Biochemist: The target is a gammaproteobacterial glutamyl-tRNA synthetase, the enzyme that loads glutamate onto its tRNA. Its sequence, possibly just one domain, is: MPVYAHVSMINGDDGKKLSKRHGAVSVMQYRDDGYLPEALLNYLVRLGWSHGDQEIFTREEMIKYFTLNAVSKSASAFNTDKLLWLNHHYINALPPEYVATHLQWHIEQENIDTRNGPQLADLVKLLGERCKTLKEMAQSCRYFYEDFAEFDADAAKKHLRPVARQPLEVVRDKLAAITDWTAENVHHAIQATADELEVGMGKVGMPLRVAVTGAGQSPALDVTVHAIGKTRSIERINKALDFIAERENQQ

The starting minibinder, 92 residues long, is: DDDDVVDSENYEEDYDKFLPEAWGYDLMGEYAVRDGDNIVNALVFQHEETKRNVAVIFVNGEVVALRKFSDEGKIEKVVEKGFEKVIRRLRQ

A model of the two together, with the target as the first chain:
């Protein structure tokens, strides 16, 4: 008779307790935290030797068939860092369309209306390297679908300065002139702005990023602007220009 | 010898179909056995609505069998028989 261990997952390494239902462990807690089922199941399989046992064999069978050498005398902590690493791996390894089906649930928890914005699978591709959980990813999706009230204070202080007015005006006009809205043509508009003004790409790109996302960091700018869309991008650039004008009046 | 227990003939396909739906199941238990250098695990899930059970069996983290059954009172027997079959194949 083989020897096997029954594992109970009572505690997490962050001090949170796992919920129970009818003597079974509910896995919905992990959904709420933004894990894929593949990440959780892979982690559970690898963790299964670190907890208490259920023994079903005779003394003679213990000698013949199995040494249960993974049983720890101290409780093994649920290692959140390892689960996050696995989740990040699967977010980027699995088909984006499949990951998007799980992201959809988190989008709904955030109350984000996706009807007038990019496909979620495209955002999985765009955000996957930056996000370790689908909860974090859903939160990062917001500016692709909804307008924000304020720019990040540090990013705006650094990049929405009077010197950015001309780069923003020129790039806005070139973006507005695009008839075939593609990431390549967005890139070309940004490059053409930098060329016309005889400045480096960063002098256009950094203020543009803050204008369209409200933040100092984002995925690749041409793909980000493309995913936000022409109309919304132009409106956000105009708000950034208003911010710069207001800043100048208060000096 | 339980007629309730069905061994998946295409366990990789059945596992791939199960994974997207895993949130609809309760985790009933995890079982493990060591056979030489191999770690053999089983995860047992029960569907929240239908109460059908699925035992997924892994060797060193890779799925090698999937067993379907309806009687949760038999979980340990189903896992034990599943382990016996898997270990027999590993020793061949």
């Amino acid at each position: 008779m083989p020897v096997y261990a029954h594992v109970s997952m009572i505690n997490g390494d962050d001090g949170k307790k796992l919920s129970k239902r009818h003597g079974a462990v509910s896995v919905m807690q992990y959904r709420d935290d933004g894990y894929l089922p593949e990440a959780l199941l892979n982690y559970l399989v690898r963790l299964g030797w670190s907890h208490g046992d259920q023994e079903i064999f005779t003394r003679e069978e213990m000698i013949k068939y199995f040494t249960l050498n993974a049983v720890s005398k101290s409780a093994s902590a649920f290692n959140t860092d390892k689960l996050l690493w696995l989740n990040h791996h699967y977010i980027n390894a699995l088909p984006p369309e499949y990951v998007a089906t799980h992201l959809q649930w988190h989008i709904e928890q955030e109350n984000i209306d996706t009807r007038n914005g990019p496909q979620l699978a495209d955002l999985v591709k765009l955000l996957g390297e930056r996000c370790k959980t689908l909860k974090e990813m859903a939160q990062s999706c917001r500016y692709f679908y909804e307008d924000f009230a304020e720019f990040d204070a540090d990013a705006a202080k650094k990049h929405l300065r009077p010197v950015a007015r001309q780069p923003l005006e020129v790039v806005r006009d070139k973006l507005a002139a695009i008839t075939d809205w593609t990431a390549e043509n967005v890139h070309h508009a940004i490059q053409a702005t930098a060329d016309e003004l005889e400045v480096g790409m960063g002098k256009v790109g950094m203020p543009l990023r803050v204008a369209v996302t409200g933040a100092g960091q984002s995925p690749a700018l041409d793909v980000t602007v493309h995913a936000i869309g022409k109309t919304r991008s132009i409106e956000r650039i105009n708000k950034a220009l208003d911010f710069i004008a207001e800043r100048e009046n208060q000096q | 010898d339980d007629d309730d227990v069905v061994d998946s003939e295409n366990y990789e396909e059945d596992y791939d179909k199960f994974l997207p739906e895993a949130w609809g199941y309760d985790l009933m238990g995890e079982y493990a056995v060591r056979d030489g250098d191999n770690i053999v695990n089983a995860l047992v899930f029960q569907h929240e609505e239908t109460k059908r059970n699925v035992a997924v069996i892994f060797v060193n983290g890779e799925v090698v069998a999937l067993r379907k059954f309806s009687d949760e009172g038999k979980i340990e027997k189903v896992v034990e028989k599943g382990f016996e079959k898997v270990i027999r194949r590993l020793r061949q």

What is the site like?

Structural biologist: It combines a largely hydrophobic helical surface, including target P37, L41 and V45, with loops carrying V7, V25 and W49. The binder meets it mainly with its first helix, its strands and their connecting loops. Every structure and binding effect we discuss is computed, not measured.

Biochemist: What does Y31F/N41K do to the binder?

Structural biologist: Computed binding goes up. N41, on strand 3, only rested against target V45. The lysine keeps that contact, reaches W49 and hydrogen-bonds to the target backbone at L44, V45 and L47. A long side chain ending in an amine suits exposed carbonyls, so it plausibly helps. In a loop, Y31 lay against target Y4 and H6, whereas F31 just grazes H6. The pose also shifts, so neither substitution gets sole credit. This mutant becomes the current lead.

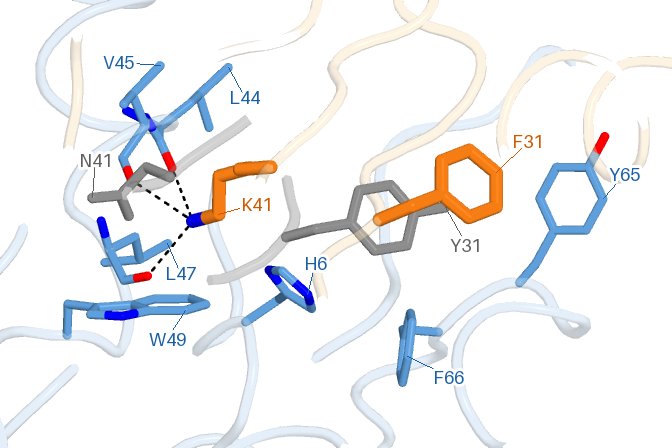
N41K and Y31F near target H6, L44, V45, L47 and W49, with old side chains gray, new ones orange and target residues blue. The close-ups each come from a single predicted structure, whose polar contacts are dashed; only those that persist from model to model count as bonds in the text.

Biochemist: And V33Q on that lead?

Structural biologist: Predicted binding is about the same. On strand 2, the valine only brushes target M62, and in a shifted pose the glutamine brushes D14, G15 and K16. Neither takes hold, and the lead stays.

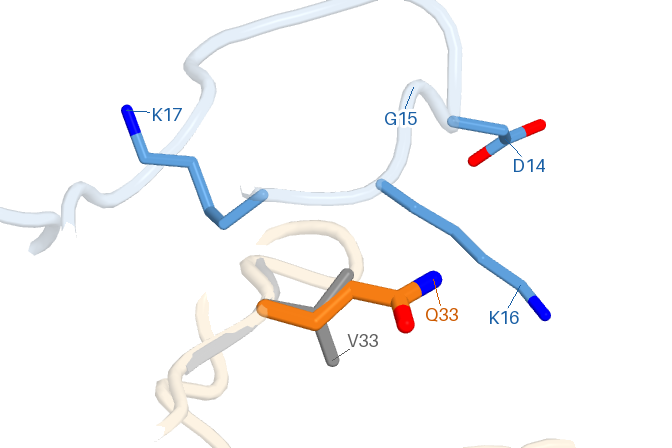
V33Q with target D14, G15, K16 and K17, the old binder laid onto the new pose.

Biochemist: What about G29Q/F58L?

Structural biologist: The modelled interaction gets much weaker, and the mutant cannot be placed reliably. G29, on strand 1, had no stable target contact, while F58, on strand 4, sat against target V45. Leucine might cover V45 less well, or the strand might need glycine's flexibility, but there are no trustworthy new contacts to judge by. Both are dropped.

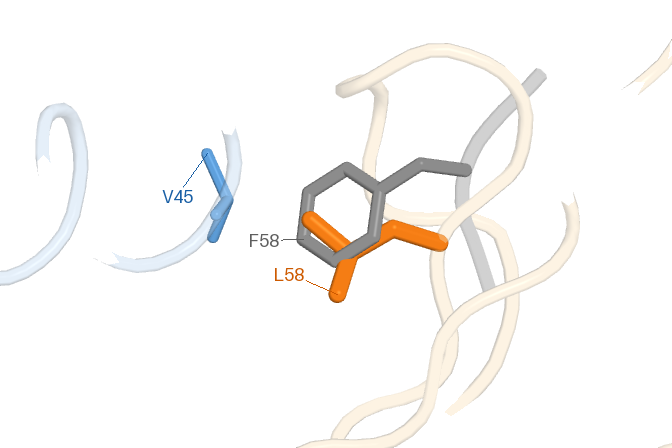
F58L beside target V45.

Biochemist: How does E30M fare?

Structural biologist: It is predicted to boost binding. This loop glutamate only skimmed target H6, L44 and F66; with a shift in pose, methionine settles against V7 and I10. A flexible, nonpolar chain probably suits those hydrophobic neighbors better than a charge does. E30M joins the lead.

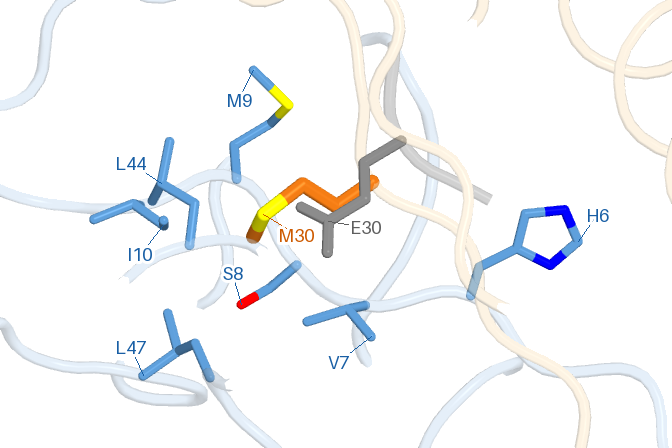
E30M among target H6, V7, I10 and L44.

Biochemist: What happens with L19S/F31V/L43F?

Structural biologist: Computed binding goes down. L19, in helix 1, covered target P37, E38 and L41, which the small, polar serine hardly reaches. Position 31 trades target H6 for V7, M9 and F66, and phenylalanine at 43, on strand 3, presses more firmly on L44 and V45. But the pose moves, parting binder Y15 from target L41 and binder M28 from target A24. Those losses and the weaker cover at 19 may outweigh the gains. The lead is unchanged.

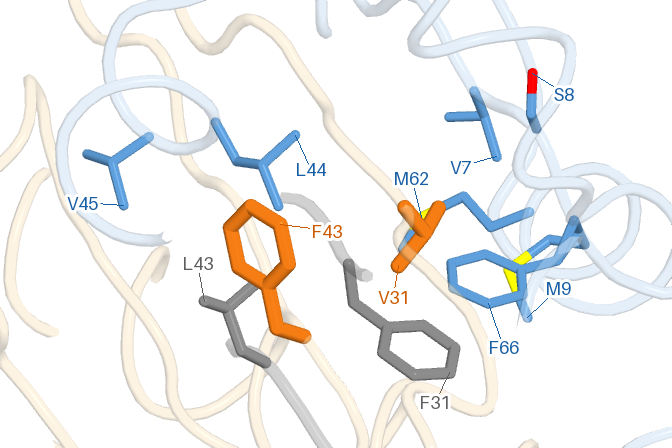
F31V and L43F with target V7, M9, L44, V45 and F66.

Biochemist: And L19R/L27N/F31I?

Structural biologist: This is predicted to diminish binding sharply. Arginine at 19 keeps target L41 but loses P37 and E38 as the pose shifts. On strand 1, N27 preserves the leucine's backbone hydrogen bond to target V25, and I31 still meets H6. Putting polar groups in place of two leucines may be costly, though the contacts hardly explain so large a fall. None is kept.

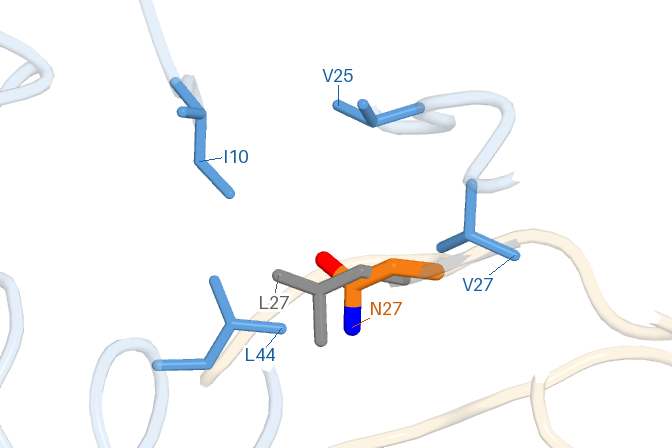
L27N near target I10, V25, V27 and L44.

Biochemist: What does V33Q do now that the lead carries M30?

Structural biologist: The modelled interaction is essentially unchanged. Here the valine lies against target P2, V3 and Y4, and glutamine retains only Y4. The lost contacts seem to matter little, and the lead stands.

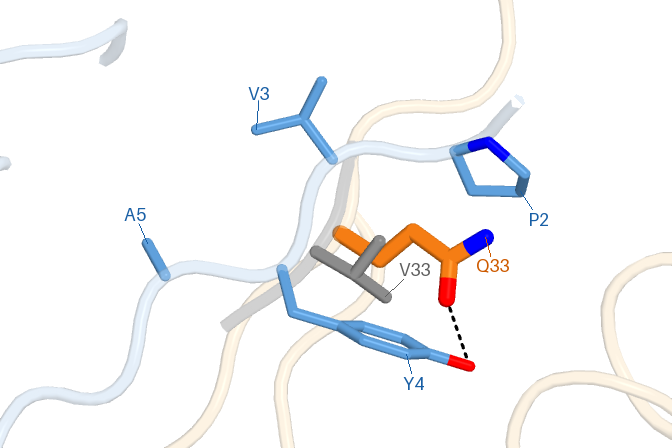
V33Q beside target P2, V3, Y4 and A5.

Biochemist: What about P20I?

Structural biologist: Predicted binding goes down. P20, in helix 1, rested against target Y98, while isoleucine only grazes Y98 and H102. The pose shifts, and binder A22 gains target P37, evidently without compensating. Proline's compact ring probably fits the aromatic side chain better, or shapes the helix usefully. It stays.

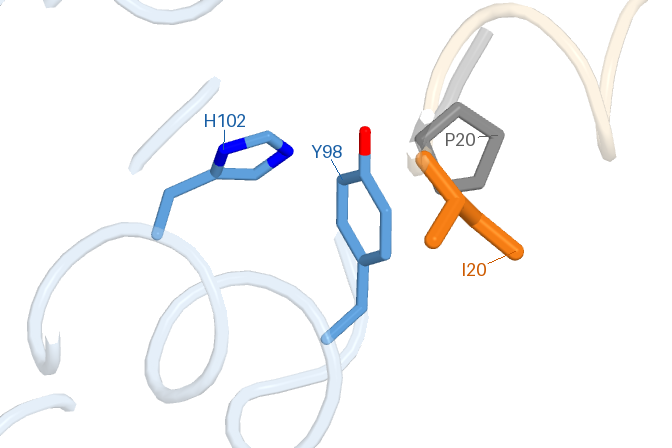
P20I next to target Y98 and H102.

Biochemist: How does A22V/V33Q/E80K come out?

Structural biologist: The modelled interaction gets stronger. In helix 1, A22 only skimmed target V27 and P37, and the larger valine sits properly against P37. Q33 leaves P2, V3 and Y4 and just brushes E55. In helix 2, position 80 goes from a faint touch on target Y4 to no lasting contact. The shifted pose costs binder Y15 its contact with L41, and binder K41 its bond to L44. Added hydrophobic contact at 22 is a plausible cause, especially as V33Q alone made little difference, but it is not isolated. All three enter the lead.

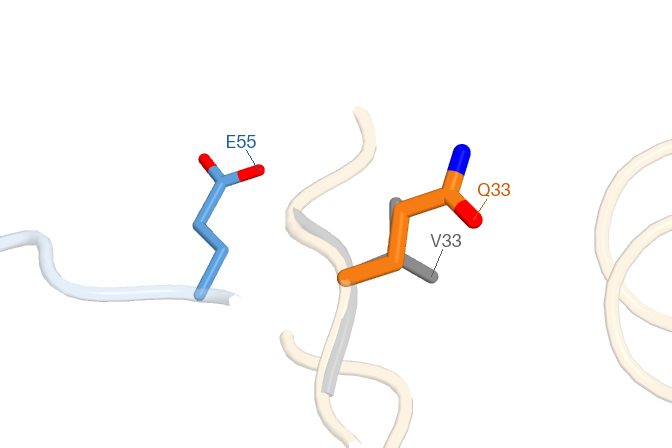
V33Q near target E55, the old binder laid onto the new pose.

Biochemist: And K41F/E48K?

Structural biologist: Computed binding holds roughly steady. Phenylalanine gives up the lysine's hydrogen bonds to the backbone of target V45 and L47 and, in a shifted pose, lies against L44, V45 and G48. Loop residue 48 goes from grazing target S26 to grazing S26 and M28. Nonpolar contact may make up for the lost bonds, although E48K could mask a cost. The lead remains.

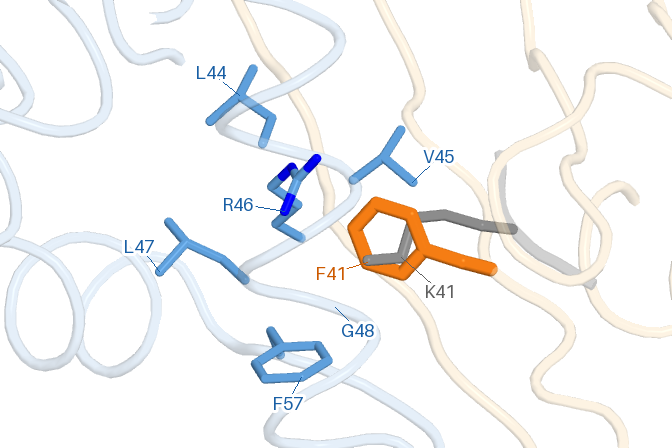
K41F with target L44, V45, L47 and G48.

Biochemist: What comes of L19Y/M30W/L43V?

Structural biologist: Computed binding goes down steeply. Y19 hydrogen-bonds to target E38 and keeps L41 but loses P37. W30 moves to target V7, L47 and G48, away from F57 and M62, where the methionine lies in this lead. The shorter V43 nearly lets go of L44. The rearranged binder gains contacts, including a backbone bond from its Y25 to target V27, but its V22 loses P37 and its W23 loses L40. The bulky rings may dislodge a better hydrophobic fit. None carries forward.

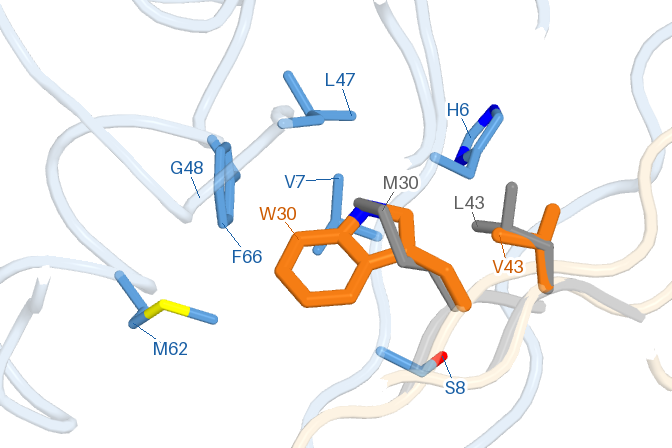
M30W and L43V with target V7, L47, G48 and M62, the old binder laid onto the new pose.

Biochemist: What about F31P/E48K?

Structural biologist: The pair is predicted to boost binding. Position 31 stays peripheral, brushing target V7 instead of E55, while K48 hydrogen-bonds to S26, which the glutamate only grazed. With the shift in pose, binder Y15 regains target L41 and binder K41 its bond to L44. M30 swaps F57 and M62 for L44, and W23 loses Y35. Proline may stiffen the loop in a helpful shape, but the credit cannot be divided. This becomes the lead.

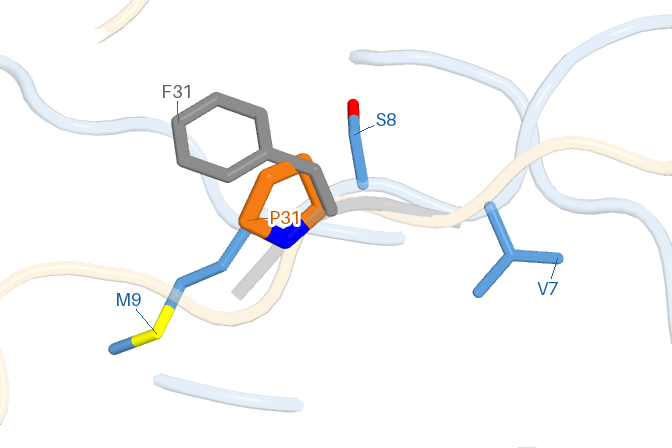
F31P near target V7, S8 and M9, the old binder laid onto the new pose.

Biochemist: And Y15A/K51R/E72P?

Structural biologist: The modelled interaction gets weaker. In helix 1, alanine loses the tyrosine's contact with target L41, and the pose shifts. Position 51, on strand 4, and position 72, in a loop, have no lasting target contact before or after. Losing the ring is the simplest explanation, though the others could act through the fold. The lead is retained.

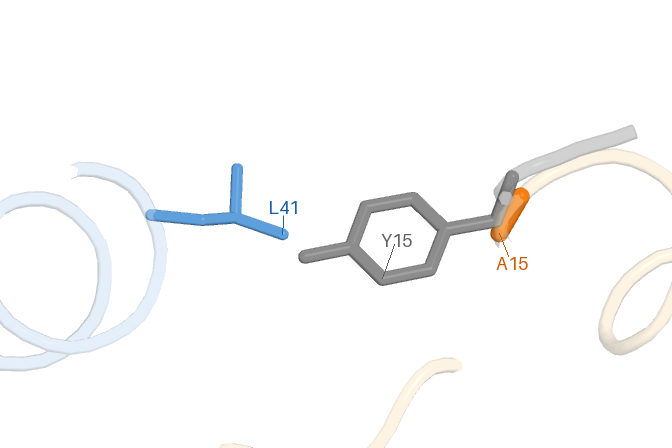
Y15A opposite target L41.

Biochemist: What does A32K do?

Structural biologist: It leaves predicted binding about level. On strand 2, alanine skimmed target H6; in a shifted pose, lysine lies against E55. The opposite charges form no evident salt bridge, which may be why little changes. It is not adopted.

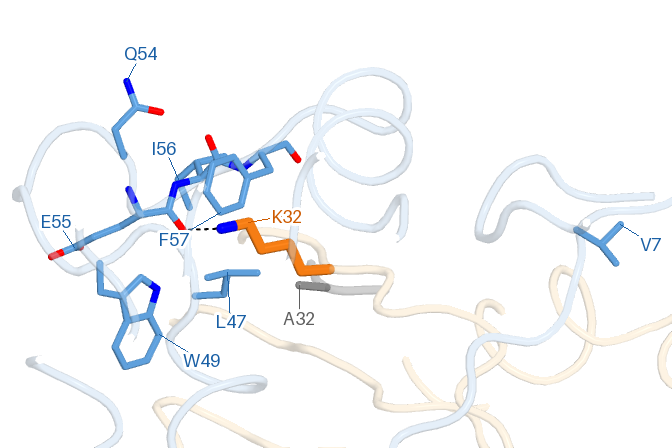
A32K with target W49, Q54, E55 and I56.

Biochemist: Which design is best overall?

Structural biologist: The current lead, A22V/E30M/Y31P/V33Q/N41K/E48K/E80K relative to the start. Its predicted binding is far stronger, and its interface is modelled with confidence. Its sequence is: DDDDVVDSENYEEDYDKFLPEVWGYDLMGMPAQRDGDNIVKALVFQHKETKRNVAVIFVNGEVVALRKFSDEGKIEKVVKKGFEKVIRRLRQ

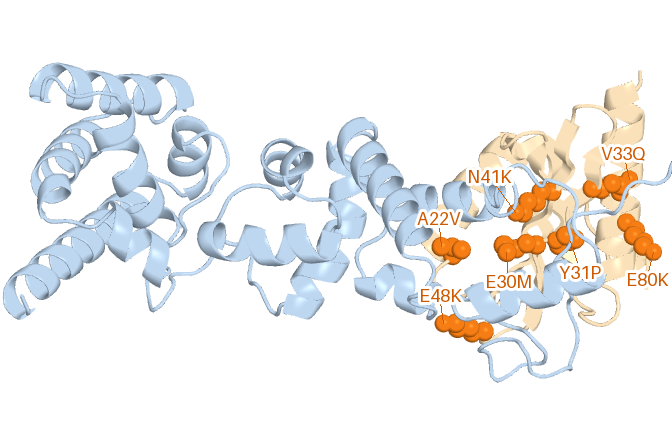
The whole final complex, target pale blue and binder pale orange, with side chains that differ from the start as orange spheres.

Biochemist: So what does this target want from a binder?

Structural biologist: The predictions favor hydrophobic cover of target P37, L41, L44 and V45, supplied by binder Y15, L19, V22, M30, L43, F45 and F58. Binder W23 spans target V27, Y30, R31, L36, P37 and L40, though it was never varied. Polar anchors complete the interface: the backbone of binder L27 pairs with target V25, K48 bonds to target S26, and K41 to the backbone of L44, V45 and L47, although phenylalanine may also serve at 41. Positions 32 and 33 seem tolerant.

The single substitutions favor methionine over glutamate at 30 and proline over isoleucine at 20. Less certainly, since these changes came in groups, the predictions argue against replacing L19 or G29, shrinking Y15, L43 or F58, making L27 polar, or putting tryptophan at 30.